User: What is the starting design, and how does it sit on its target?
Target: MRWRRTTGAGFHHPSTYTPGSLLFRASRGLDNGVNYMNRVGEISLAEGVASCFHNHVGSVIETGEEMGRLLAATDPNVVFLGPDTGHLAWAGADVLDFFRRYASRIKTVHVKDINEGVRLEGVAKKWDYRTFSDHGIWTEVGHGVIDFPAVFQILADAGFAGWIIVETDVTQLASPLESAQVSRAYLRGLGL
Starting binder: MATLVLYFPILIRLDEELFEVFLDFIRETIRSRGLRRRPRGVVELPPDMSAEEFEREMREFRRR

The two are predicted to dock like this:
């Protein structure tokens, strides 16, 4: 299993989107999304490329349940998944259960980790995305709550051969470089 | 096989006309980046923009 740091250092947050409450409100909207995802998947595969859809807190598809409904409705031969572990955990999903259920459709993975104490406080106080980030929701990989050895074992058992992408958008460490070094050291300790 | 990482939310709000433009954008991105020749390539398409901003970008792409 291989990993690399994302080249998109200028990450743009969806600041115009309210977290969590607007998803799957209309069945017609979901049907449209399913049709469009299948067509994107078909077009990219015709060009020899797999399309991997990505979950994100504050977006239309944020929770494991929402992802599950989407995946059940889309064509597994053309629509693949690029889950973000940190966003799943932040949304309250059972990350291991999610990976067990959908391993065969996962072609790339974004690894992020979270501070559970910050998550619980921010949920209780109804923080927006920026406030969670300012209070340190993100930790370096392996320094939060996610059982990455188990995640990687699930992927390995399913024959995963894609990229594992370490994303270092925001850190409580002195620099993004230091953050990436800590996360890299952890992953190397797991044999990655 | 190369992968595109896509952000779902914008897709479900597009009308058919803008969606067809987006499909052309996907084809052009794959071809211009040579992803067919790069079986280990990963490209993250950055539609973490607002729906209005995304629509503007697709209309500008169409004009090219």
């Amino acid at each position: 299993m291989r990993w690399r740091r994302t080249t998109g250092a200028g990450f743009h947050h969806p600041s115009t989107y309210t977290p969590g409450s607007l998803l799957f409100r209309a069945s017609r909207g979901l049907d449209n999304g399913v049709n469009y995802m299948n067509r994107v998947g078909e077009i990219s595969l015709a060009e020899g490329v797999a399309s991997c859809f990505h979950n994100h807190v504050g977006s239309v598809i944020e929770t494991g349940e929402e992802m599950g409904r989407l995946l059940a409705a889309t064509d597994p031969n053309v629509v693949f998944l690029g889950p973000d572990t940190g966003h799943l955990a932040w949304a309250g999903a059972d990350v291991l259960d999610f990976f067990r259920r959908y391993a065969s459709r996962i072609k790339t993975v974004h690894v992020k980790d979270i501070n559970e104490g910050v998550r619980l406080e921010g949920v209780a106080k109804k923080w927006d995305y920026r406030t969670f980030s300012d209070h340190g929701i993100w930790t370096e990989v392996g320094h939060g709550v996610i059982d990455f050895p188990a995640v990687f074992q699930i992927l390995a058992d399913a024959g995963f051969a894609g990229w594992i992408i370490v994303e270092t958008d925001v850190t409580q460490l002195a620099s993004p470089l230091e953050s990436a070094q800590v996360s890299r050291a952890y992953l190397r300790g797991l044999g990655l | 096989m190369a992968t595109l990482v896509l952000y779902f939310p914008i897709l479900i709000r597009l009308d058919e006309e803008l969606f067809e433009v987006f499909l052309d954008f996907i084809r052009e991105t794959i071809r211009s980046r040579g992803l067919r020749r790069r079986p280990r390539g990963v490209v993250e398409l950055p539609p973490d923009m607002s729906a209005e901003e995304f629509e503007r970008e697709m209309r500008e792409f169409r004009r090219r």

Model: The target is a xylose isomerase-like TIM barrel domain-containing protein, and the design is a 64-residue minibinder. All structures and outcomes here are computed predictions, not laboratory measurements.

The binder's first strand pairs with the target's backbone at Ala50, Cys52 and His54. Its short first helix meets target Met37, Phe53 and Val60, and its second lies along the target helix running from Tyr36 to Glu47. A later loop and strand reach target Trp163.

User: In the first round, does p.Arg36Val tighten or loosen the modelled complex?

Model: It loosens the modelled complex. Binder Arg36 forms a salt bridge with target Glu47 and hydrogen-bonds to the backbone of Ala46 and Glu47. Valine, short and uncharged, only grazes Glu47 and Gly48, and the binder shifts. The loop probably needs arginine's reach and polar tip, so Arg36 stays.

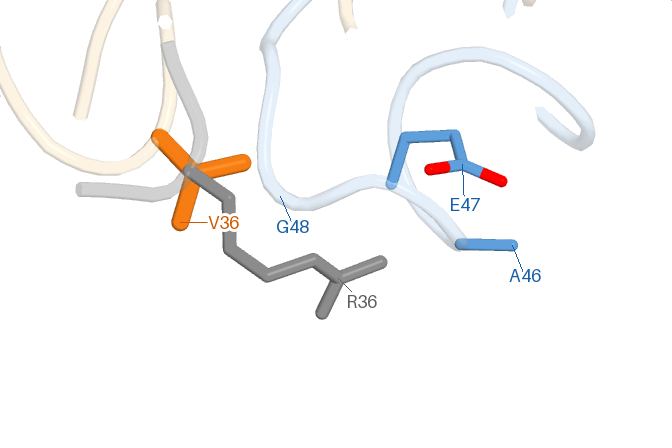
Binder p.Arg36Val near target Ala46, Glu47 and Gly48, with the old side chain gray, the new one orange and target residues blue. The close-ups each come from a single predicted structure, whose polar contacts are dashed; some don't hold up in repeat predictions, and the text doesn't count them.

User: Does p.Ile30Met/p.Val42Ile/p.Glu53Gln leave the target more firmly bound?

Model: No, about as firmly in the prediction, so it is not kept. Binder Met30 covers target Ser44, Glu47 and Val49 as isoleucine does. Binder Ile42 adds target Ile165 to its Trp163 contact, and position 53 makes no lasting contact either way. Binder Arg31 loses its salt bridge to target Glu47, so gains and losses may cancel.

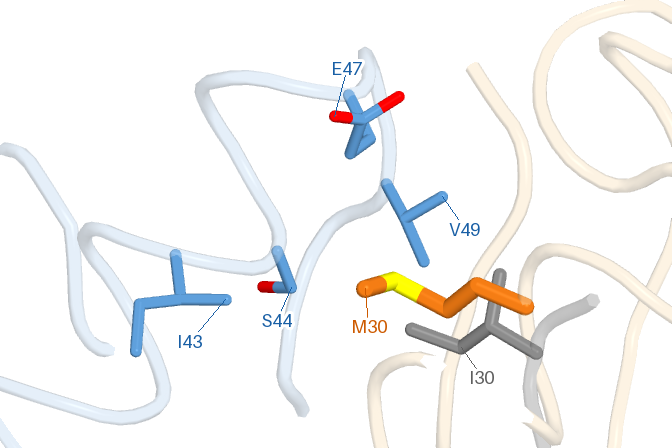
Binder p.Ile30Met beside target Ser44, Glu47 and Val49.

User: Does the p.Phe8Leu variant bind more tightly than the starting design?

Model: Yes, it is predicted to bind more tightly, and becomes the best design so far. Binder Phe8 touches target Gly33, Met37, Phe53, Ile61 and Leu70, while leucine keeps only Met37. The contacts do not explain the gain, though a smaller hydrophobic side chain may be easier to accommodate.

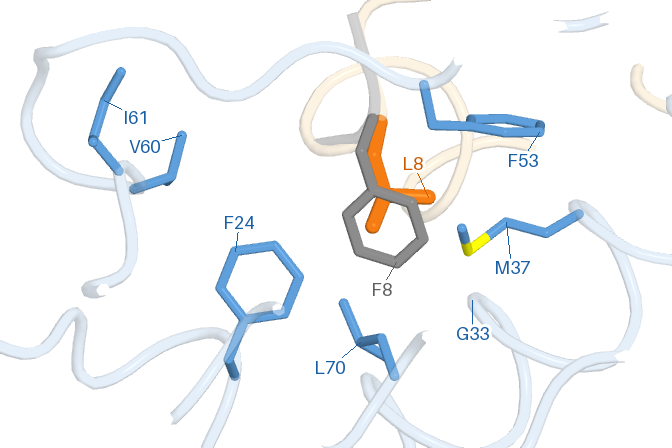
Binder p.Phe8Leu among target Gly33, Met37, Phe53, Ile61 and Leu70.

User: Does binding get worse or better with p.Tyr7Asn?

Model: Most likely neither, by the prediction. Binder Tyr7 now rests on target His56, whereas the smaller asparagine finds no steady partner. The ring's contact seems to contribute little. The mutation is set aside.

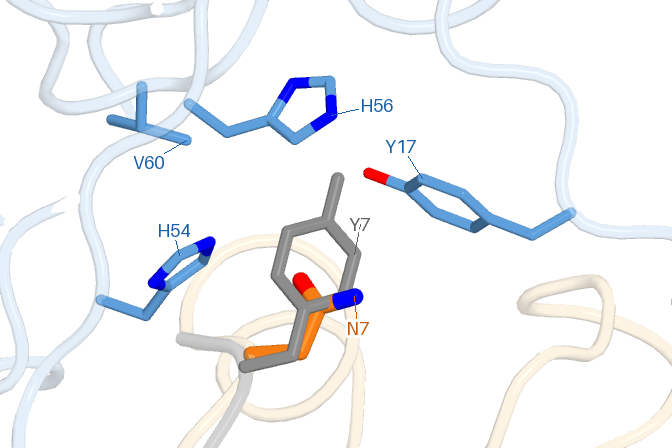
Binder p.Tyr7Asn near target His54 and His56.

User: Should I expect p.Leu4Ile/p.Leu11Ile/p.Phe19Leu to boost binding?

Model: No, expect a large decline, and none is kept. Binder Ile4 preserves the strand pairing and the contact with target Val49, and binder Ile11 settles against target Tyr36, which leucine only brushes. Binder Leu19 keeps target Tyr36 and Arg39 but loses Val40. Losing the broad aromatic ring may be costly, but this round cannot separate the mutations.

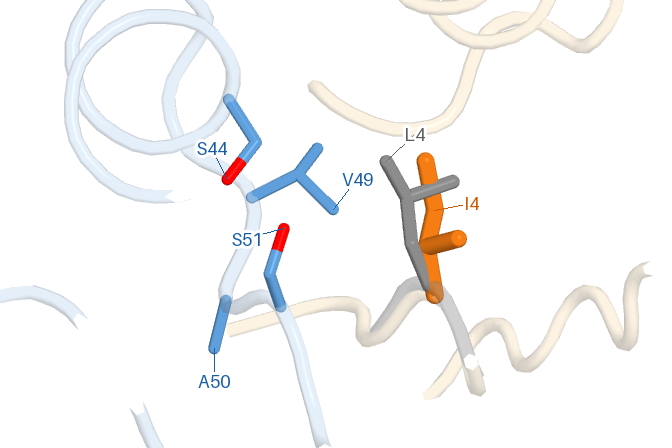
Binder p.Leu4Ile beside target Val49, Ala50 and Ser51.

User: Claim: p.Leu4Tyr/p.Leu6Ile/p.Arg36Thr and the best design so far are predicted to bind about equally. True or false?

Model: False; predicted binding is far worse, and the variant is dropped. Binder Tyr4 adds contacts with target Val40 and Ser44 and a hydrogen bond to Ser51. However, binder Ile6 loses target Phe53 and the backbone bond to His54, and binder Thr36 gives up arginine's salt bridge and hydrogen bonds around target Glu47. The binder shifts. The loop change echoes the valine result, though the strand mutations may also hurt.

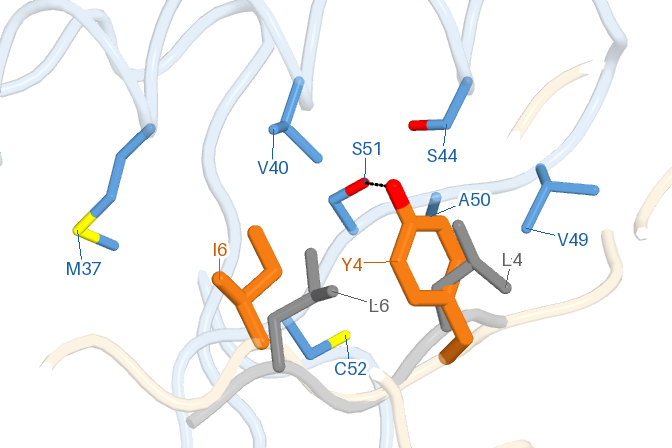
Binder p.Leu4Tyr/p.Leu6Ile near target Val40, Ser44, Ser51 and Cys52.

User: Does p.Thr3Val/p.Leu4Ile/p.Tyr7Asn tighten or loosen the modelled complex?

Model: It tightens the modelled complex, and this becomes the best design so far, with Leu8 retained. Binder Val3 still touches target Cys52, Ile4 keeps target Val49 and the strand pairing, and Asn7 releases target His56. Binder Leu6 trades target Phe53 and His54 for packing on Met37 and Cys52.

Since p.Tyr7Asn alone makes little difference, the gain may come from valine and isoleucine, whose branched, nonpolar side chains suit strands. Neither can be credited individually.

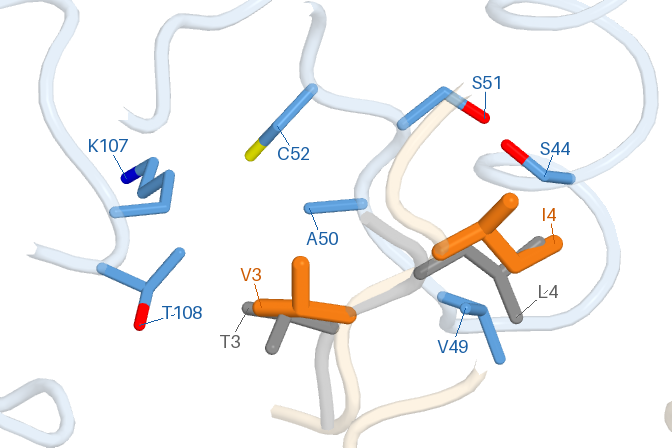
Binder p.Thr3Val/p.Leu4Ile along target Val49, Ala50, Ser51 and Cys52.

User: Is the target held more firmly with p.Ile30His?

Model: No, much less firmly in the prediction, so Ile30 stays. Histidine keeps the contacts with target Ser44, Glu47 and Val49 and adds a hydrogen bond to Ser44. Yet the binder shifts, and its Ile26 leaves target Val40. Methionine seems tolerated here, so the site probably prefers a nonpolar chain to a rigid, polar ring.

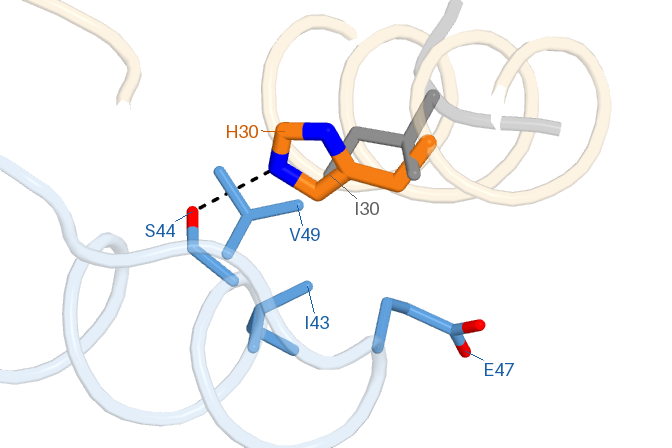
Binder p.Ile30His against target Ser44, Glu47 and Val49.

User: Does p.Leu23Phe bind more tightly than the best design so far?

Model: No, it is predicted to bind less tightly, and is not kept. Binder Leu23 sits on target Arg39 and Val40, and phenylalanine extends this to Tyr36 and Ile43. Meanwhile, binder Leu6, Leu8 and Leu11 lose target Met37, Val60 and Tyr36, respectively. The bulky ring may disturb the packing around it.

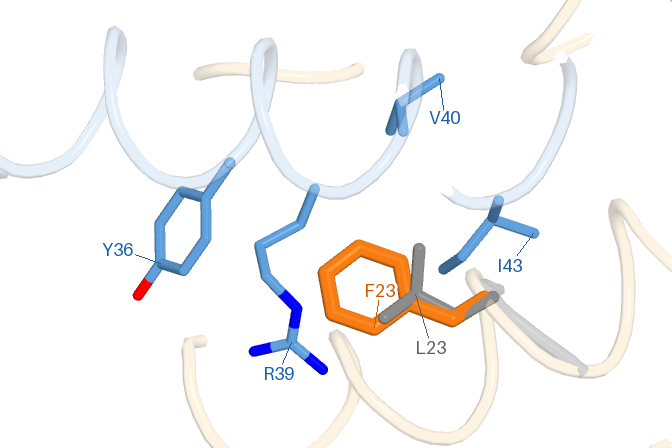
Binder p.Leu23Phe over target Tyr36, Arg39, Val40 and Ile43.

User: Is binding worse or better with p.Leu6Tyr?

Model: Worse, most likely, according to the model, so Leu6 remains. Tyrosine keeps target Met37, Ser51 and Cys52, adds Val40 and Phe53, and restores the backbone bond to His54. But the binder moves, and its Leu8 loses target Phe53. The ring perhaps fits only by displacing its neighbours.

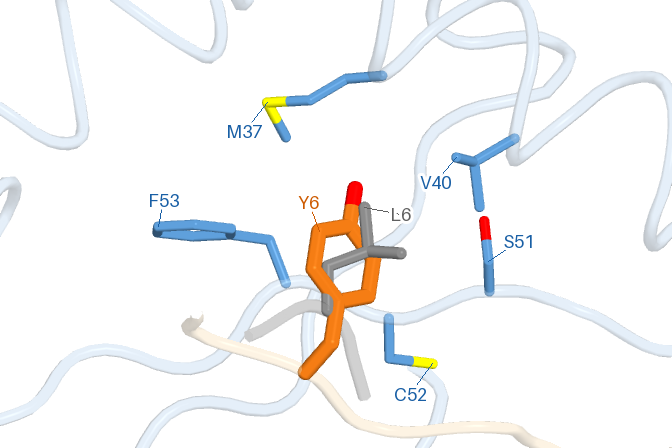
Binder p.Leu6Tyr among target Met37, Val40, Ser51, Cys52 and Phe53.

User: Should I expect a boost from p.Met1Gln/p.Glu20Gln/p.Arg36Lys?

Model: No, expect a decline; the set is dropped. Binder Met1 spreads over target Leu45, Gly48, Val49 and Ala50, while glutamine keeps only Val49. Binder Gln20 cannot form glutamate's salt bridge with target Arg39. Binder Lys36 only skims target Glu47, where arginine lies snugly, and the binder shifts. Positive charge alone may not suffice there, although any of these mutations could be responsible.

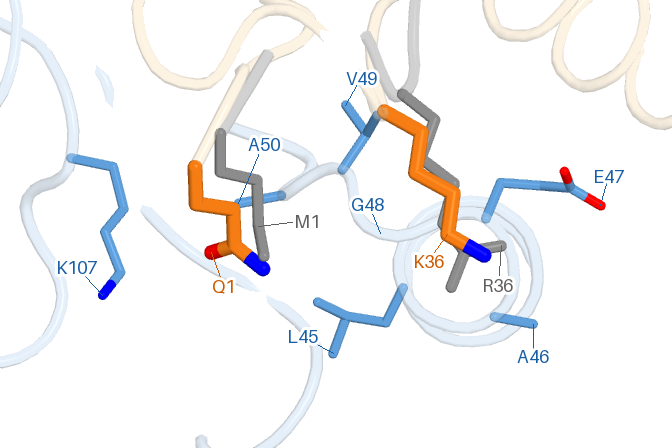
Binder p.Met1Gln/p.Arg36Lys near target Leu45, Glu47, Gly48 and Val49.

User: Claim: p.Ala2Ile/p.Leu6Val/p.Phe19Leu leaves predicted binding about equal. True or false?

Model: False; predicted binding is worse, so nothing carries forward. Binder Ile2 loses alanine's backbone bond to target Ala50, and neighbouring Met1 lets go of target Leu45, Gly48 and Val49. Binder Val6 no longer packs against target Ser51 and Cys52, and Leu19 again misses target Val40. Both a loosened strand end and thinner hydrophobic packing could contribute.

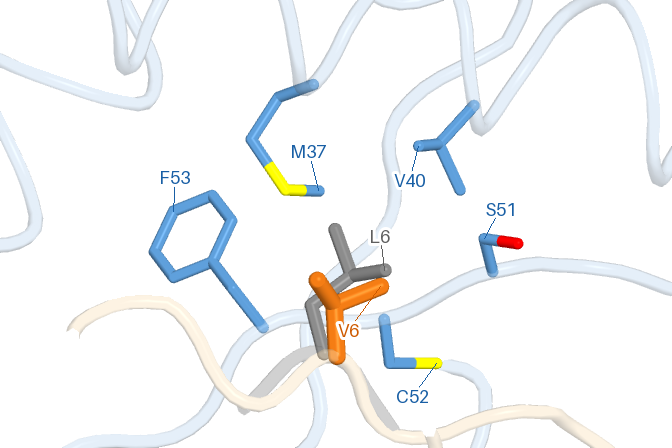
Binder p.Leu6Val near target Met37, Ser51 and Cys52.

User: In the model, does p.Glu16Phe/p.Ile26Leu/p.Arg40Phe tighten or loosen the complex?

Model: Neither; the modelled complex is about as tight, and the set is not adopted. Binder Phe16 loses the backbone hydrogen bond to target Tyr36, while binder Leu26 adds target Ile43 to Val40. Binder Phe40 escapes arginine's like-charge encounter with target Arg2 and still lies on Trp163, but loses the backbone bond to it. These effects may offset each other.

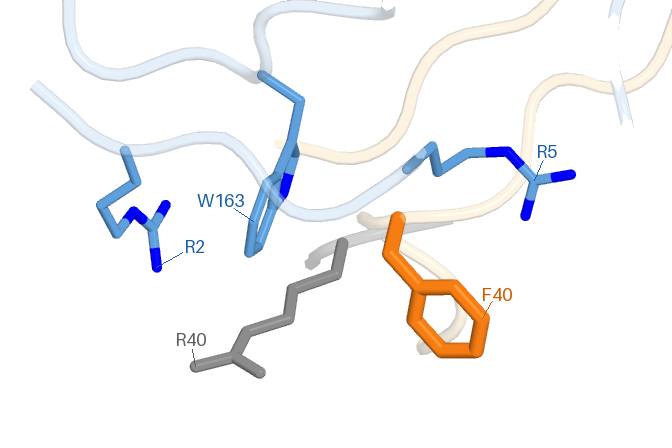
Binder p.Arg40Phe beside target Arg2 and Trp163.

User: Does p.Leu23Gln hold the target more firmly?

Model: No, about as firmly in the prediction, and Leu23 stays. Glutamine leaves target Arg39 and Val40 for Ile43, and binder Glu16 takes over the salt bridge to Arg39 from Glu20. Set beside phenylalanine, this suggests that bulk matters more than polarity at this position.

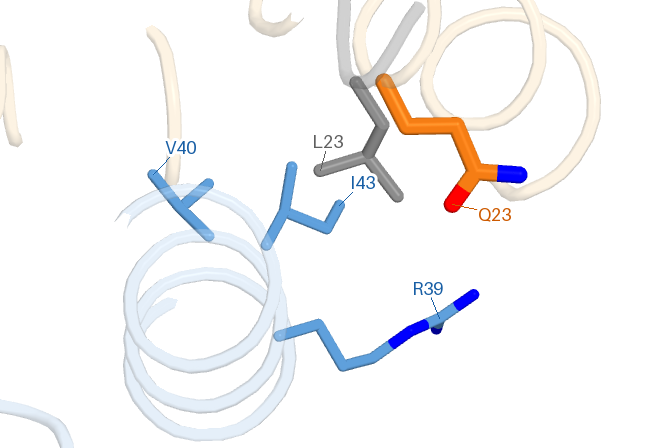
Binder p.Leu23Gln near target Arg39, Val40 and Ile43.

User: Does the p.Glu44Leu variant bind more tightly than the best design so far?

Model: No, it is predicted to bind about as tightly, and is not kept. Binder Glu44, in the second strand, touches target Gly10, whereas leucine makes no lasting contact. This spot appears peripheral.

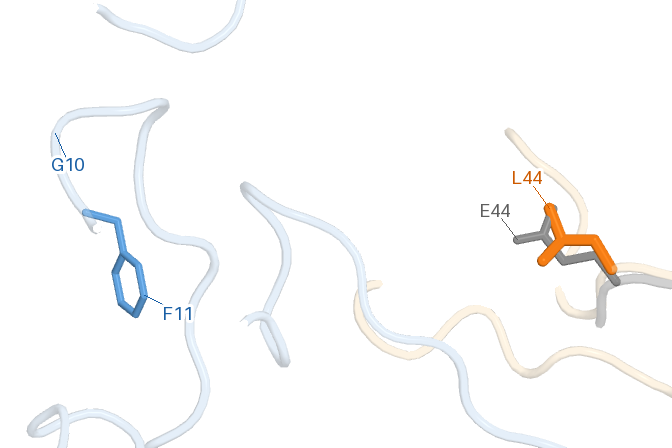
Binder p.Glu44Leu near target Gly10 and Phe11.

User: Does binding worsen or improve with p.Met1Gln/p.Glu16Lys/p.Glu20Gln?

Model: Most likely neither in the model, so the design stays as it is. Binder Gln1 swaps methionine's packing for a hydrogen bond to the backbone of target Gly48. Binder Lys16 loses the backbone bond to target Tyr36, and Gln20 the salt bridge to target Arg39. With both glutamines tolerated here, p.Arg36Lys becomes the likelier cause of their earlier decline.

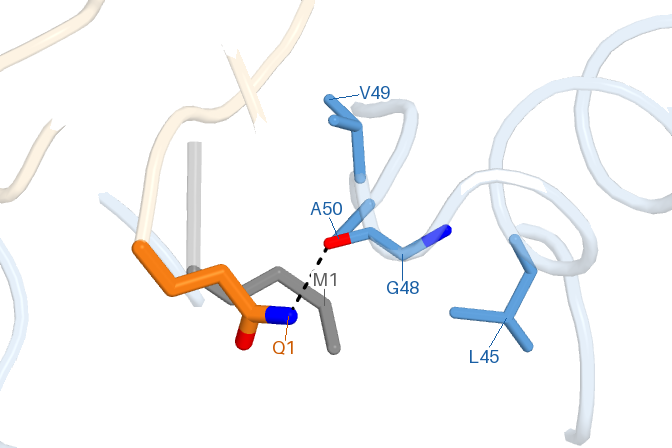
Binder p.Met1Gln beside target Leu45, Gly48, Val49 and Ala50.

User: Should I expect p.Val5Lys/p.Asp15Tyr/p.Glu20Arg to boost binding?

Model: No, expect little change, and none is retained. Binder Lys5 keeps target His54 but loses Phe11, and binder Tyr15 only brushes target Tyr36, as aspartate does. Binder Arg20 cannot form a salt bridge with target Arg39, but binder Glu16 does so instead, perhaps compensating.

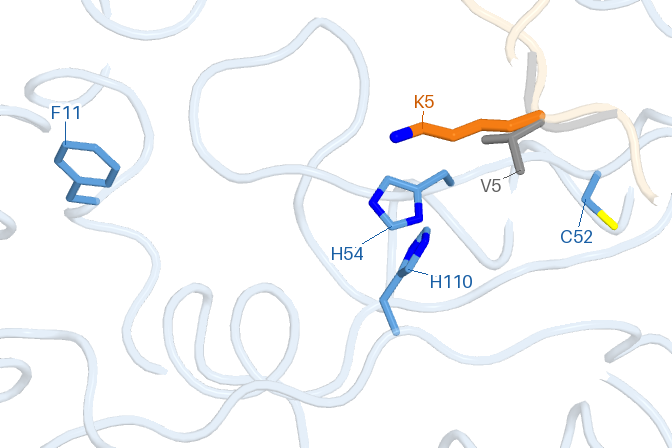
Binder p.Val5Lys near target Phe11 and His54.

User: Claim: p.Glu20Ile and the best design so far are predicted to bind about equally. True or false?

Model: True, about equally in the prediction, so Glu20 stays. Isoleucine removes the salt bridge to target Arg39 and makes no steady contact. This single mutation suggests that the bridge adds little, as is common for charge pairs exposed to water.

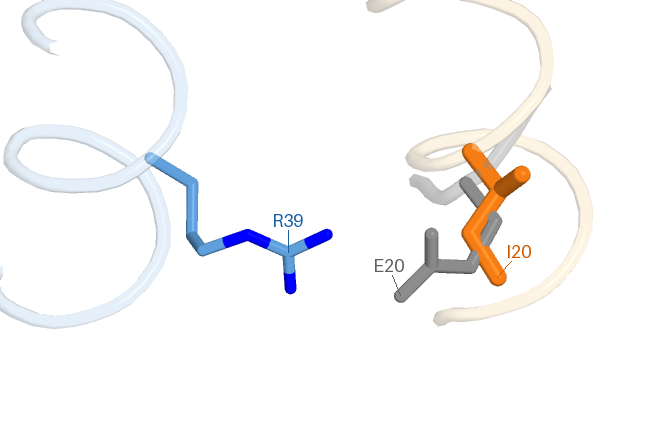
Binder p.Glu20Ile near target Arg39.

User: Which design is best overall, and what does this target want?

Model: The best carries p.Thr3Val/p.Leu4Ile/p.Tyr7Asn/p.Phe8Leu. It is predicted to bind far better than the start, with a confidently modelled interface.
Final binder: MAVIVLNLPILIRLDEELFEVFLDFIRETIRSRGLRRRPRGVVELPPDMSAEEFEREMREFRRR

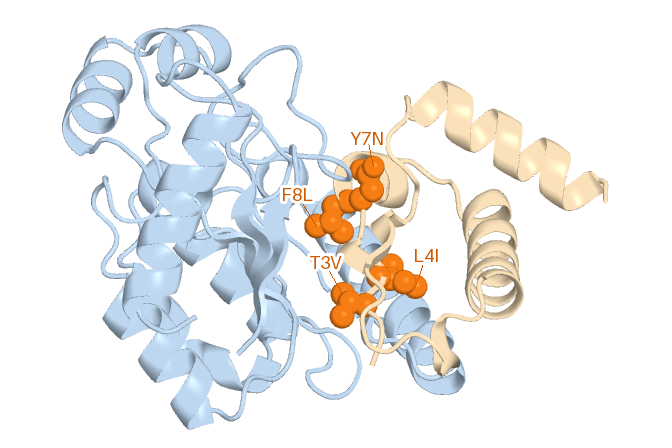
The final complex, with the target pale blue, the binder pale orange and side chains that differ from the start as orange spheres.

The predictions favor a binder strand paired with target Ala50 and Cys52, with Ala2 followed by branched, nonpolar Val3 and Ile4, though those two succeed only as part of a set. Near target Met37, they favor leucine at binder positions 6 and 8.

Along the target helix, they favor a nonpolar chain at binder position 30 against target Val49, and arginine at binder position 36 beside target Glu47. Binder Phe19, over target Tyr36 and Val40, also seems worth keeping, though it is never changed alone. Binder positions 7, 20 and 44 appear permissive.

The predictions argue against aromatic rings at binder positions 6, 8 and 23, histidine at 30, and replacing Arg36. Extra contacts are no guarantee here: medium-sized side chains that leave the surrounding packing in place tend to fare better in the model.